The surface this antibody covers is a patchwork of greasy side chains and glutamates, spread over helices and a loop of a helix-turn-helix transcriptional regulator from Psychrobacter. Here is that target: MSNSSSIQSVHLKRIEHYVYLHLENPALTPAMVAAACHISVRYLHKLFAELPYSFSEWVKELRLKQANHILKTKSYVTIDEVAHRVGYGDQGYFSRIYKQHFGYTPRDTPSTSTSTSTSTSTR

And here is our starting Fv: VH: EVKLVESGGGLVQPGGSLRLSCATSGFTFSDYHMAWVRQPPGKALEWLAFIRNKAKGYTTDYSASVKGRFTISRDNSQSILYLQMNTLRAEDSATYYCARPRTWEGGEYYWGQGTLVTVSA VL: QVLMTQTPLSLPVSLGDQASISCRSSQSLLILRAPTALEWYLQKPGQSPKLLIYKVSNRASGVPDRFSGSGSGTDFTLKISRVEAEDLGVYYCFQSSHYPYTFGGGTKLEIK

Modelled complex:
């Protein structure tokens, strides 16, 4: 196996680990991640040029999936609290991209214990 | 309305060259990746070549079957995608499709109607 | 290169039957914690291919809910819960996780 293929895998795993641990930081940038992973910003972009998504698309995917998990499994969290936990400072923006991604609002997220959410709004 | 219209197909002898064009309209061309896909008569689809959008620097990639013989390119001012095909062989005979893949976030996927290339002596 | 193997090559059905089509990749399509770039297309006779499913399980706009996709890693499945006449044609899986991108060999869905 070529060392360059194995080296790329190692760097992608480091990037993934760092991003996952810092997902709630709204200032998470390619420069910040590259510095933490001891690579150049240019090399980080090169790694993502080979992937079906950009760095920003991937981070958005992770944040929305984590938000969806929180909303499905936890009671008594506000939409604003969830947005901040996954790195969004603007609840309005968060709610729009969440609905665009899942087809339902954060408020309307199906719970693992209940198949309807009639207690929060009238349809 | 998004339109993709291929042209330039035809009959060509082995070893010859042909340039396919795909005229596009209805979208901001430079924002999208573009691709060529072919289908020999009665056979499976085959991805050939890919050219990335402006954000990804218009970089290109090719299948092994055409690398070194075919060149994908784009004219972003005229919104035209090209495929230059050199050193043509009988096995290159196929319908060639221009395609606009969907983005990662979503959007619609578009194919042209195809242009037929026949390589025979 | 990633080889995409579809089975069966031909799938004869009666209208109203359930149909199931398998696609297997020669290596995992999982790179990072993100949906896999795995799509399903239908090509009807004399037509260009049309996207049915993207990211393994998401239906494209206008695709009926009788179509569903599933799978992960190397194994992926397209199911049609009740086959209708407009569903006939050749189905292709397509991966864009690993360079170069590849189609499966196709599965012809046809009436018995």
């Amino acid at each position: 196996m070529s060392n360059s293929s194995s080296i790329q895998s190692v760097h992608l795993k480091r990037i993934e680990h760092y991003v996952y641990l810092h997902l709630e930081n709204p200032a998470l940038t390619p420069a910040m991640v590259a510095a933490a992973c001891h690579i150049s910003v240019r090399y980080l972009h090169k790694l993502f040029a080979e992937l079906p998504y950009s760095f920003s698309e991937w981070v958005k995917e992770l944040r929305l999936k984590q938000a969806n998990h929180i909303l499905k499994t936890k009671s008594y969290v506000t939409i604003d609290e969830v947005a901040h936990r996954v790195g969004y400072g603007d609840q309005g923006y968060f709610s729009r991209i969440y609905k665009q991604h899942f087809g339902y609002t954060p408020r309307d997220t199906p719970s693992t214990s209940t198949s309807t959410s009639t207690s929060t709004s009238t349809r | 309305e998004v339109k993709l219209v291929e042209s330039g197909g035809g009959l060509v002898q082995p070893g010859g060259s042909l340039r396919l064009s795909c005229a596009t309209s209805g979208f901001t061309f430079s924002d999208y990746h573009m691709a060529w896909v072919r289908q020999p008569p009665g056979k499976a689809l085959e991805w050939l070549a890919f050219i990335r959008n402006k954000a990804k620097g218009y970089t290109t990639d090719y299948s092994a079957s055409v690398k070194g013989r075919f060149t994908i390119s784009r004219d972003n001012s005229q919104s035209i995608l090209y495929l230059q095909m050199n050193t043509l062989r009988a096995e290159d005979s196929a319908t060639y499709y221009c395609a606009r893949p969907r983005t990662w976030e979503g959007g619609e996927y578009y194919w042209g109607q195809g242009t037929l290339v026949t390589v025979s002596a | 290169q990633v080889l995409m193997t579809q089975t069966p090559l031909s799938l004869p059905v009666s209208l109203g039957d359930q149909a199931s089509i398998s696609c297997r990749s020669s290596q995992s399509l999982l790179i990072l914690r993100a949906p896999t770039a795995l799509e399903w297309y239908l090509q009807k006779p004399g037509q260009s291919p049309k996207l049915l499913i993207y990211k393994v399980s998401n239906r494209a706009s206008g695709v009926p809910d009788r179509f569903s996709g599933s799978g992960s890693g190397t194994d992926f499945t397209l199911k049609i819960s009740r086959v209708e006449a407009e569903d006939l044609g050749v189905y292709y899986c397509f991966q864009s996780s690993h360079y170069p991108y590849t189609f499966g060999g196709g599965t012809k869905l046809e009436i018995k």

The structures and verdicts you will meet come from computation, with no affinity ever measured. H: and L: mark the antibody's heavy and light chains, each numbered sequentially; unprefixed residues are the target's. Each mutant is compared with the baseline, the best design so far.

We begin with H:Trp104Phe and L:Arg33Lys. The tryptophan, in CDR-H3, rests on Pro52, Tyr53 and Glu57 and hydrogen-bonds to Glu61. The arginine, in CDR-L1, lies against Glu16 and Tyr20, salt-bridges Glu16, and makes backbone hydrogen bonds to Glu16 and Trp58. Predicted binding deteriorates sharply, with no reliable pose. Losing the indole's hydrogen bond or arginine's flat guanidinium could be responsible.

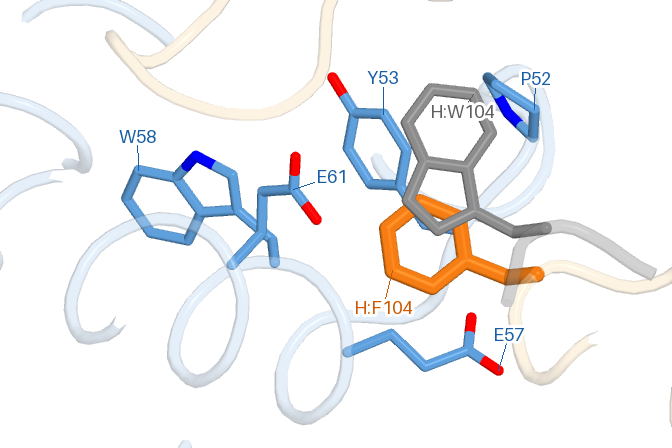
H:Trp104Phe near Pro52, Tyr53 and Glu61, with the old side chain gray, the new orange and the target blue. Each close-up shows one of several predicted models, with close polar atoms joined by dashes; only those that persist from model to model count as bonds in the text.

Next come L:Leu32Glu and L:Arg33Pro. The leucine nestles among Leu12, Glu16, Phe48, Tyr53 and Trp58, beside the arginine we just met. For this pair, computed binding is far lower. The complex becomes uncertain, plausibly because glutamate brings charge into a greasy patch and proline lacks a backbone NH.

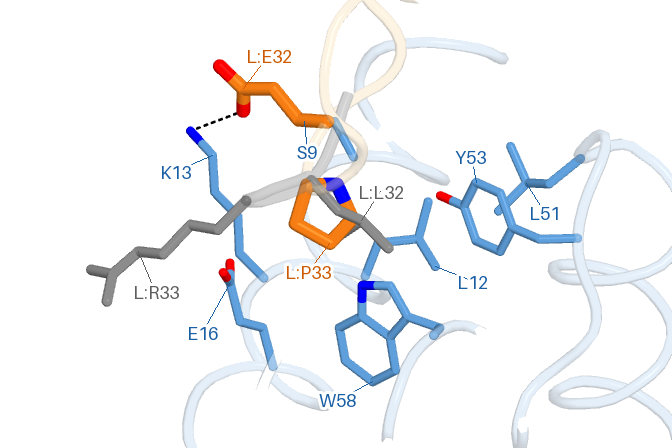
L:Leu32Glu and L:Arg33Pro near Leu12, Glu16 and Trp58.

Now take H:Trp104Ile with L:Arg33Tyr, revisiting the contacts to Pro52 and Glu16. Put simply, the binder is predicted to stick much less tightly. No placement is convincing; perhaps isoleucine covers too little, and tyrosine cannot supply the salt bridge.

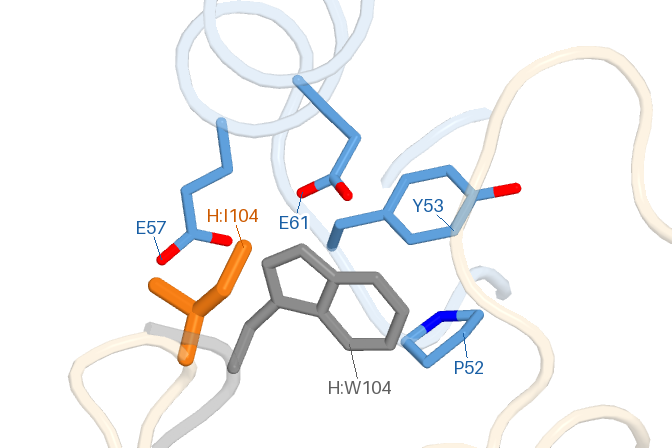
H:Trp104Ile, laid onto the earlier pose, near Pro52, Tyr53 and Glu61.

H:Lys56Arg alters a CDR-H2 residue that hydrogen-bonds to Phe48's backbone, while L:Leu32Phe enlarges the leucine in the greasy patch. Given both, the mutant is expected to fall far short of the baseline. Its docking is unresolved. A rigid ring may fit the patch poorly, though we cannot clear the arginine of blame.

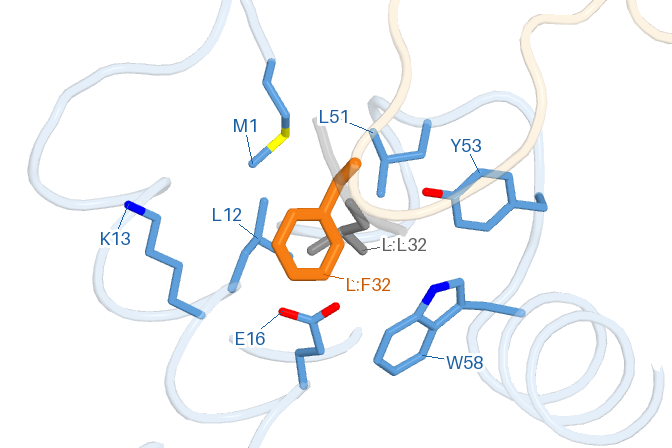
L:Leu32Phe near Leu12, Tyr53 and Trp58.

L:Leu32Ser and L:Arg33His return to the neighbors covering Leu12, Glu16 and Trp58. Were the binder to take these on, the predicted result would be a large loss of binding. No dependable pose emerges, and I suspect these shorter side chains give up both packing and charge pairing.

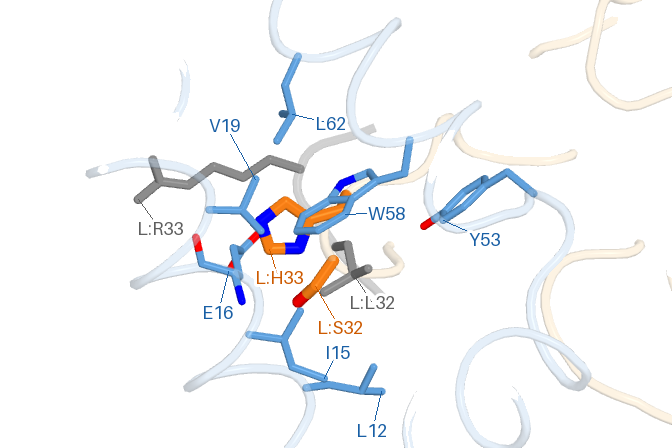
L:Leu32Ser and L:Arg33His, laid onto the earlier pose, near Leu12, Glu16 and Trp58.

Consider L:Ala34Gly with L:His98Phe. The alanine touches Tyr53; the histidine, in CDR-L3, makes no lasting contact. Modelled binding improves greatly, and we carry both forward. L:Gly34 makes a backbone hydrogen bond to Lys65, L:Pro35 gains Tyr53 and Trp58, and L:Leu32 lets go of Tyr53. Glycine's flexibility may let the loop resettle, but L:Phe98, despite having no steady contact, could contribute indirectly.

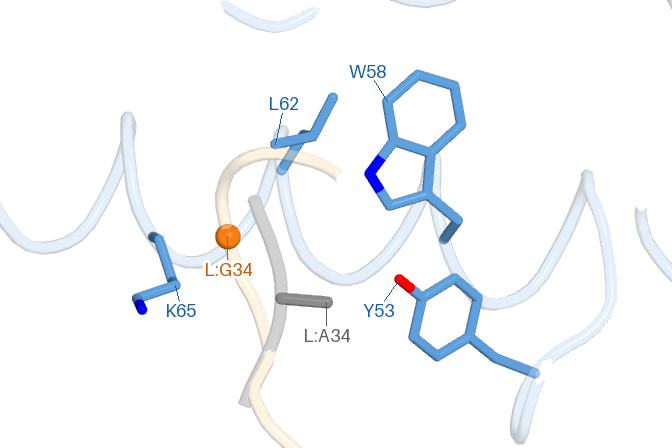
L:Ala34Gly near Tyr53, Trp58 and Lys65.

On to H:Arg52Phe and H:Glu105Leu. The arginine grazes Ala49, while the glutamate salt-bridges Lys60 and sits near the like-charged Glu57. For this mutant, predicted binding is far lower, and the pose is unreliable. Losing the Lys60 pairing may outweigh any relief from repulsion, or the phenylalanine may be at fault.

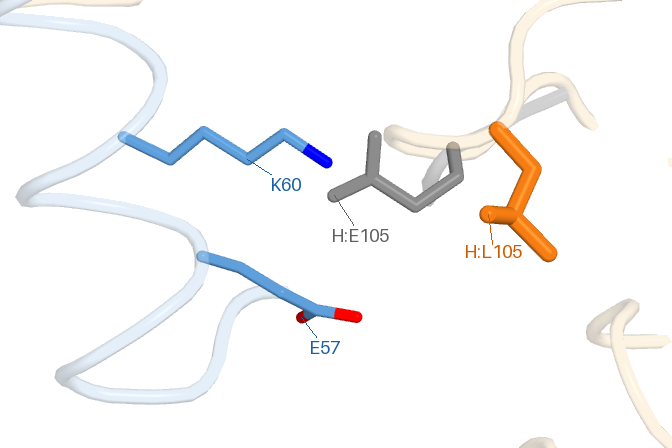
H:Glu105Leu near Glu57 and Lys60.

Now L:Leu32Gly joins L:Arg33Tyr. Here the leucine touches Leu12, Glu16, Phe48 and Trp58, and the arginine Glu16, Tyr20 and Trp58. In short, the modelled grip is much weaker. No trustworthy complex forms, perhaps because glycine leaves the patch unfilled and tyrosine brings Glu16 no countercharge.

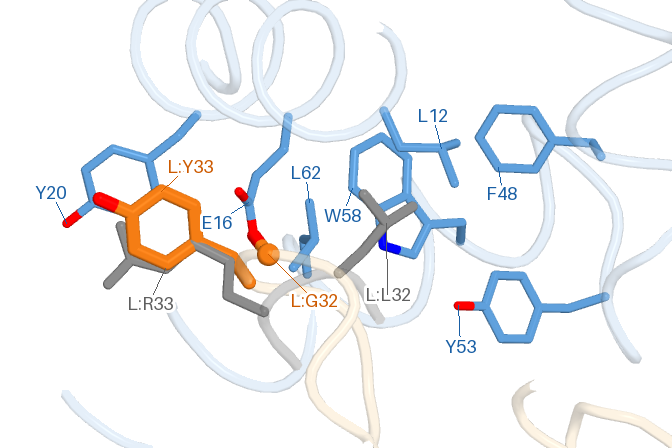
L:Leu32Gly and L:Arg33Tyr near Leu12, Glu16, Tyr20 and Trp58.

At the rim we have L:Asn58Thr, in CDR-L2, and L:Ser97Leu. The asparagine brushes His101, the serine Glu50 and Pro52. Given these, the mutant is expected to fall short of the baseline. L:Leu97 settles against Pro52, but L:Thr58 holds no steady contact. The His101 contact may matter, or the leucine may crowd its neighbors.

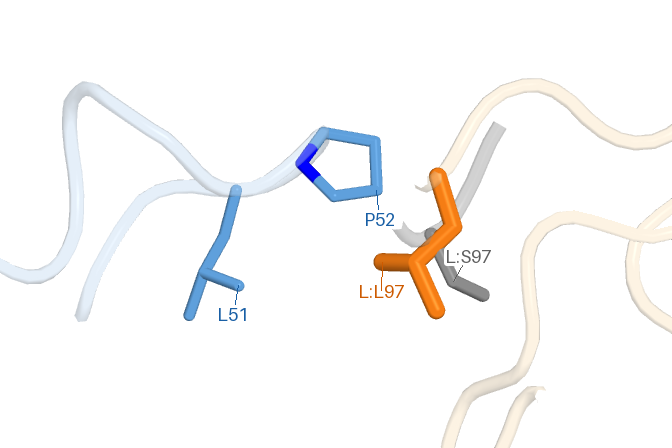
L:Ser97Leu near Leu51 and Pro52.

Then we have H:Trp104Tyr and L:Arg33Ser. The tryptophan spans Pro52, Tyr53, Glu57 and Glu61; the arginine still leans on Glu16 and Tyr20. Adopting them would mean a large predicted loss of binding, with no credible pose. Tyrosine may not reproduce the indole's shape, and serine probably lacks the reach.

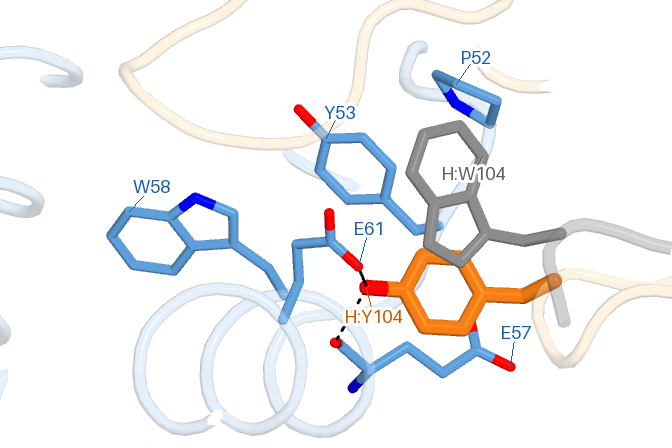
H:Trp104Tyr near Pro52, Tyr53 and Glu61.

H:His33Asp, in CDR-H1, and H:Thr103Glu, in CDR-H3, replace residues with no sustained target contact. Predicted binding improves over the baseline, so both stay. Neither acid engages the target steadily, and the one new feature is H:Glu105 lying near like-charged Glu61. The contacts do not explain this gain.

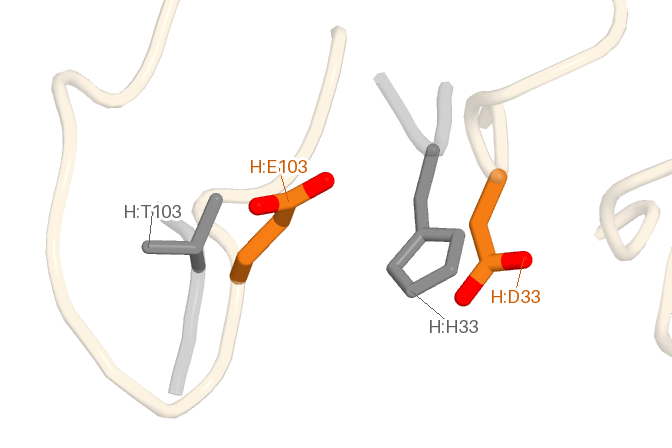
H:His33Asp and H:Thr103Glu, with no target residue close enough to draw.

Turn to L:Leu30Gln and L:Tyr99Leu. The leucine has no regular partner, and the tyrosine just skims Glu50. For this pair, computed binding is lower. L:Gln30 grazes Lys65 and L:Leu99 still skims Glu50. Hydrogen bonds appear from H:Arg52 to Ala49, L:Ile31 to Tyr53 and L:Leu32 to Trp58. But L:Ile31 loses Pro52, L:Pro35 loses Trp58, and L:Arg33 drops its Trp58 bond, suggesting that CDR-L1 shifts to a poorer fit.

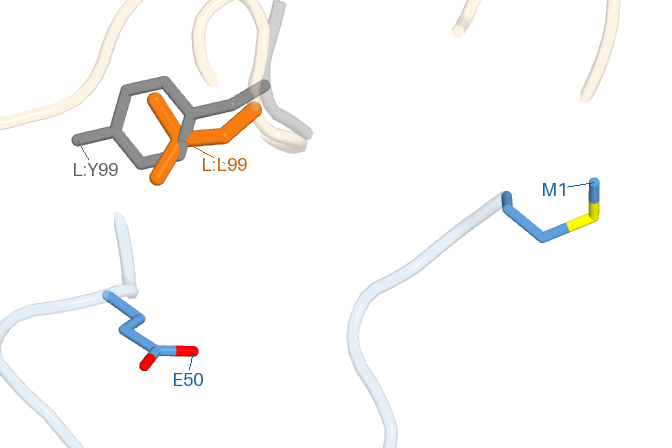
L:Tyr99Leu near Met1 and Glu50.

Here are L:Leu32Pro and L:Phe98Tyr. The leucine now touches Leu12, Glu16, Phe48, Leu51 and Trp58; the phenylalanine has no steady contact. Put simply, the binder is predicted to hold on far less tightly. Its position is uncertain, possibly because proline bends the loop and fills the patch badly, though the tyrosine is not tested alone.

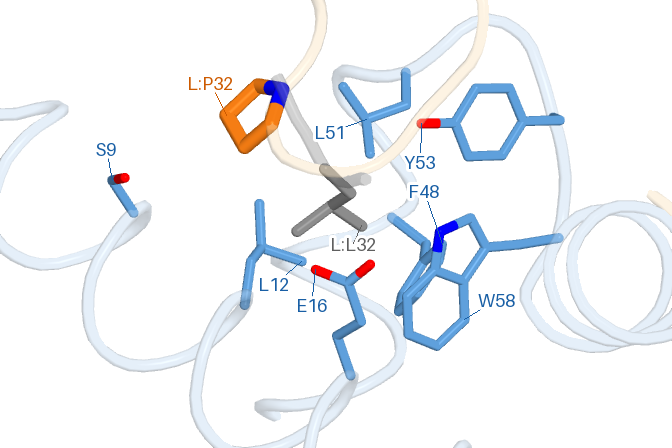
L:Leu32Pro near Leu12, Phe48 and Trp58.

Take H:Lys56Tyr with L:Phe98Met, where neither old residue keeps a stable contact in this baseline. Given both, the mutant is expected to roughly equal the baseline, which we keep. H:Tyr56 rests on Ala49 and H:Arg52 hydrogen-bonds to Ala49's backbone, while L:Ile31 loses Pro52 and L:Met98 finds no steady partner. Gains and losses may simply cancel.

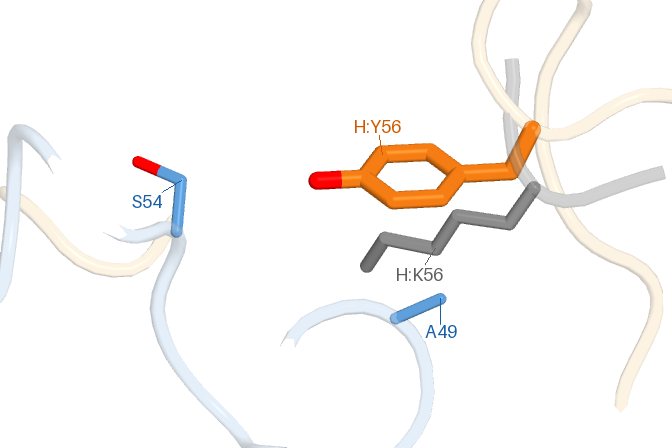
H:Lys56Tyr near Ala49 and Ser54.

So our best design carries L:Ala34Gly, L:His98Phe, H:His33Asp and H:Thr103Glu. It is predicted to bind far better than the start, with moderate confidence in its interface. Here is its sequence: VH: EVKLVESGGGLVQPGGSLRLSCATSGFTFSDYDMAWVRQPPGKALEWLAFIRNKAKGYTTDYSASVKGRFTISRDNSQSILYLQMNTLRAEDSATYYCARPREWEGGEYYWGQGTLVTVSA VL: QVLMTQTPLSLPVSLGDQASISCRSSQSLLILRGPTALEWYLQKPGQSPKLLIYKVSNRASGVPDRFSGSGSGTDFTLKISRVEAEDLGVYYCFQSSFYPYTFGGGTKLEIK

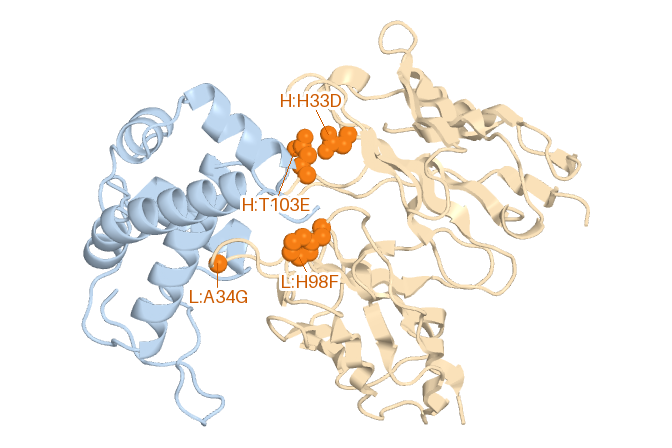
The final complex, target pale blue and binder pale orange, with side chains changed from the start as orange spheres.

What does this target want? The predictions favor a CDR-L1 with leucine at L:32 in the Leu12, Phe48 and Trp58 patch, and arginine at L:33 along Glu16 and Tyr20. Around them, nonpolar L:Ile31, L:Pro35 and L:Ala37 cover Leu51, Pro52 and Tyr53. From CDR-H3 they favor tryptophan at H:104, lying over Pro52 and Tyr53 and bonding to Glu61, and an acid at H:105 for Lys60. L:Lys55 offers Glu61 a positive charge, and L:Asn58 hydrogen-bonds to His101's backbone.

They also favor flexible glycine at L:34 together with L:Phe98, and the acid pair at H:33 and H:103, although none of these holds a steady contact in the final model. Avoid replacing L:Leu32, L:Arg33 or H:Trp104, even conservatively, since every mutant that does so loses much of its predicted binding. And remember that mutations always come in pairs here, so each residue's share remains an inference.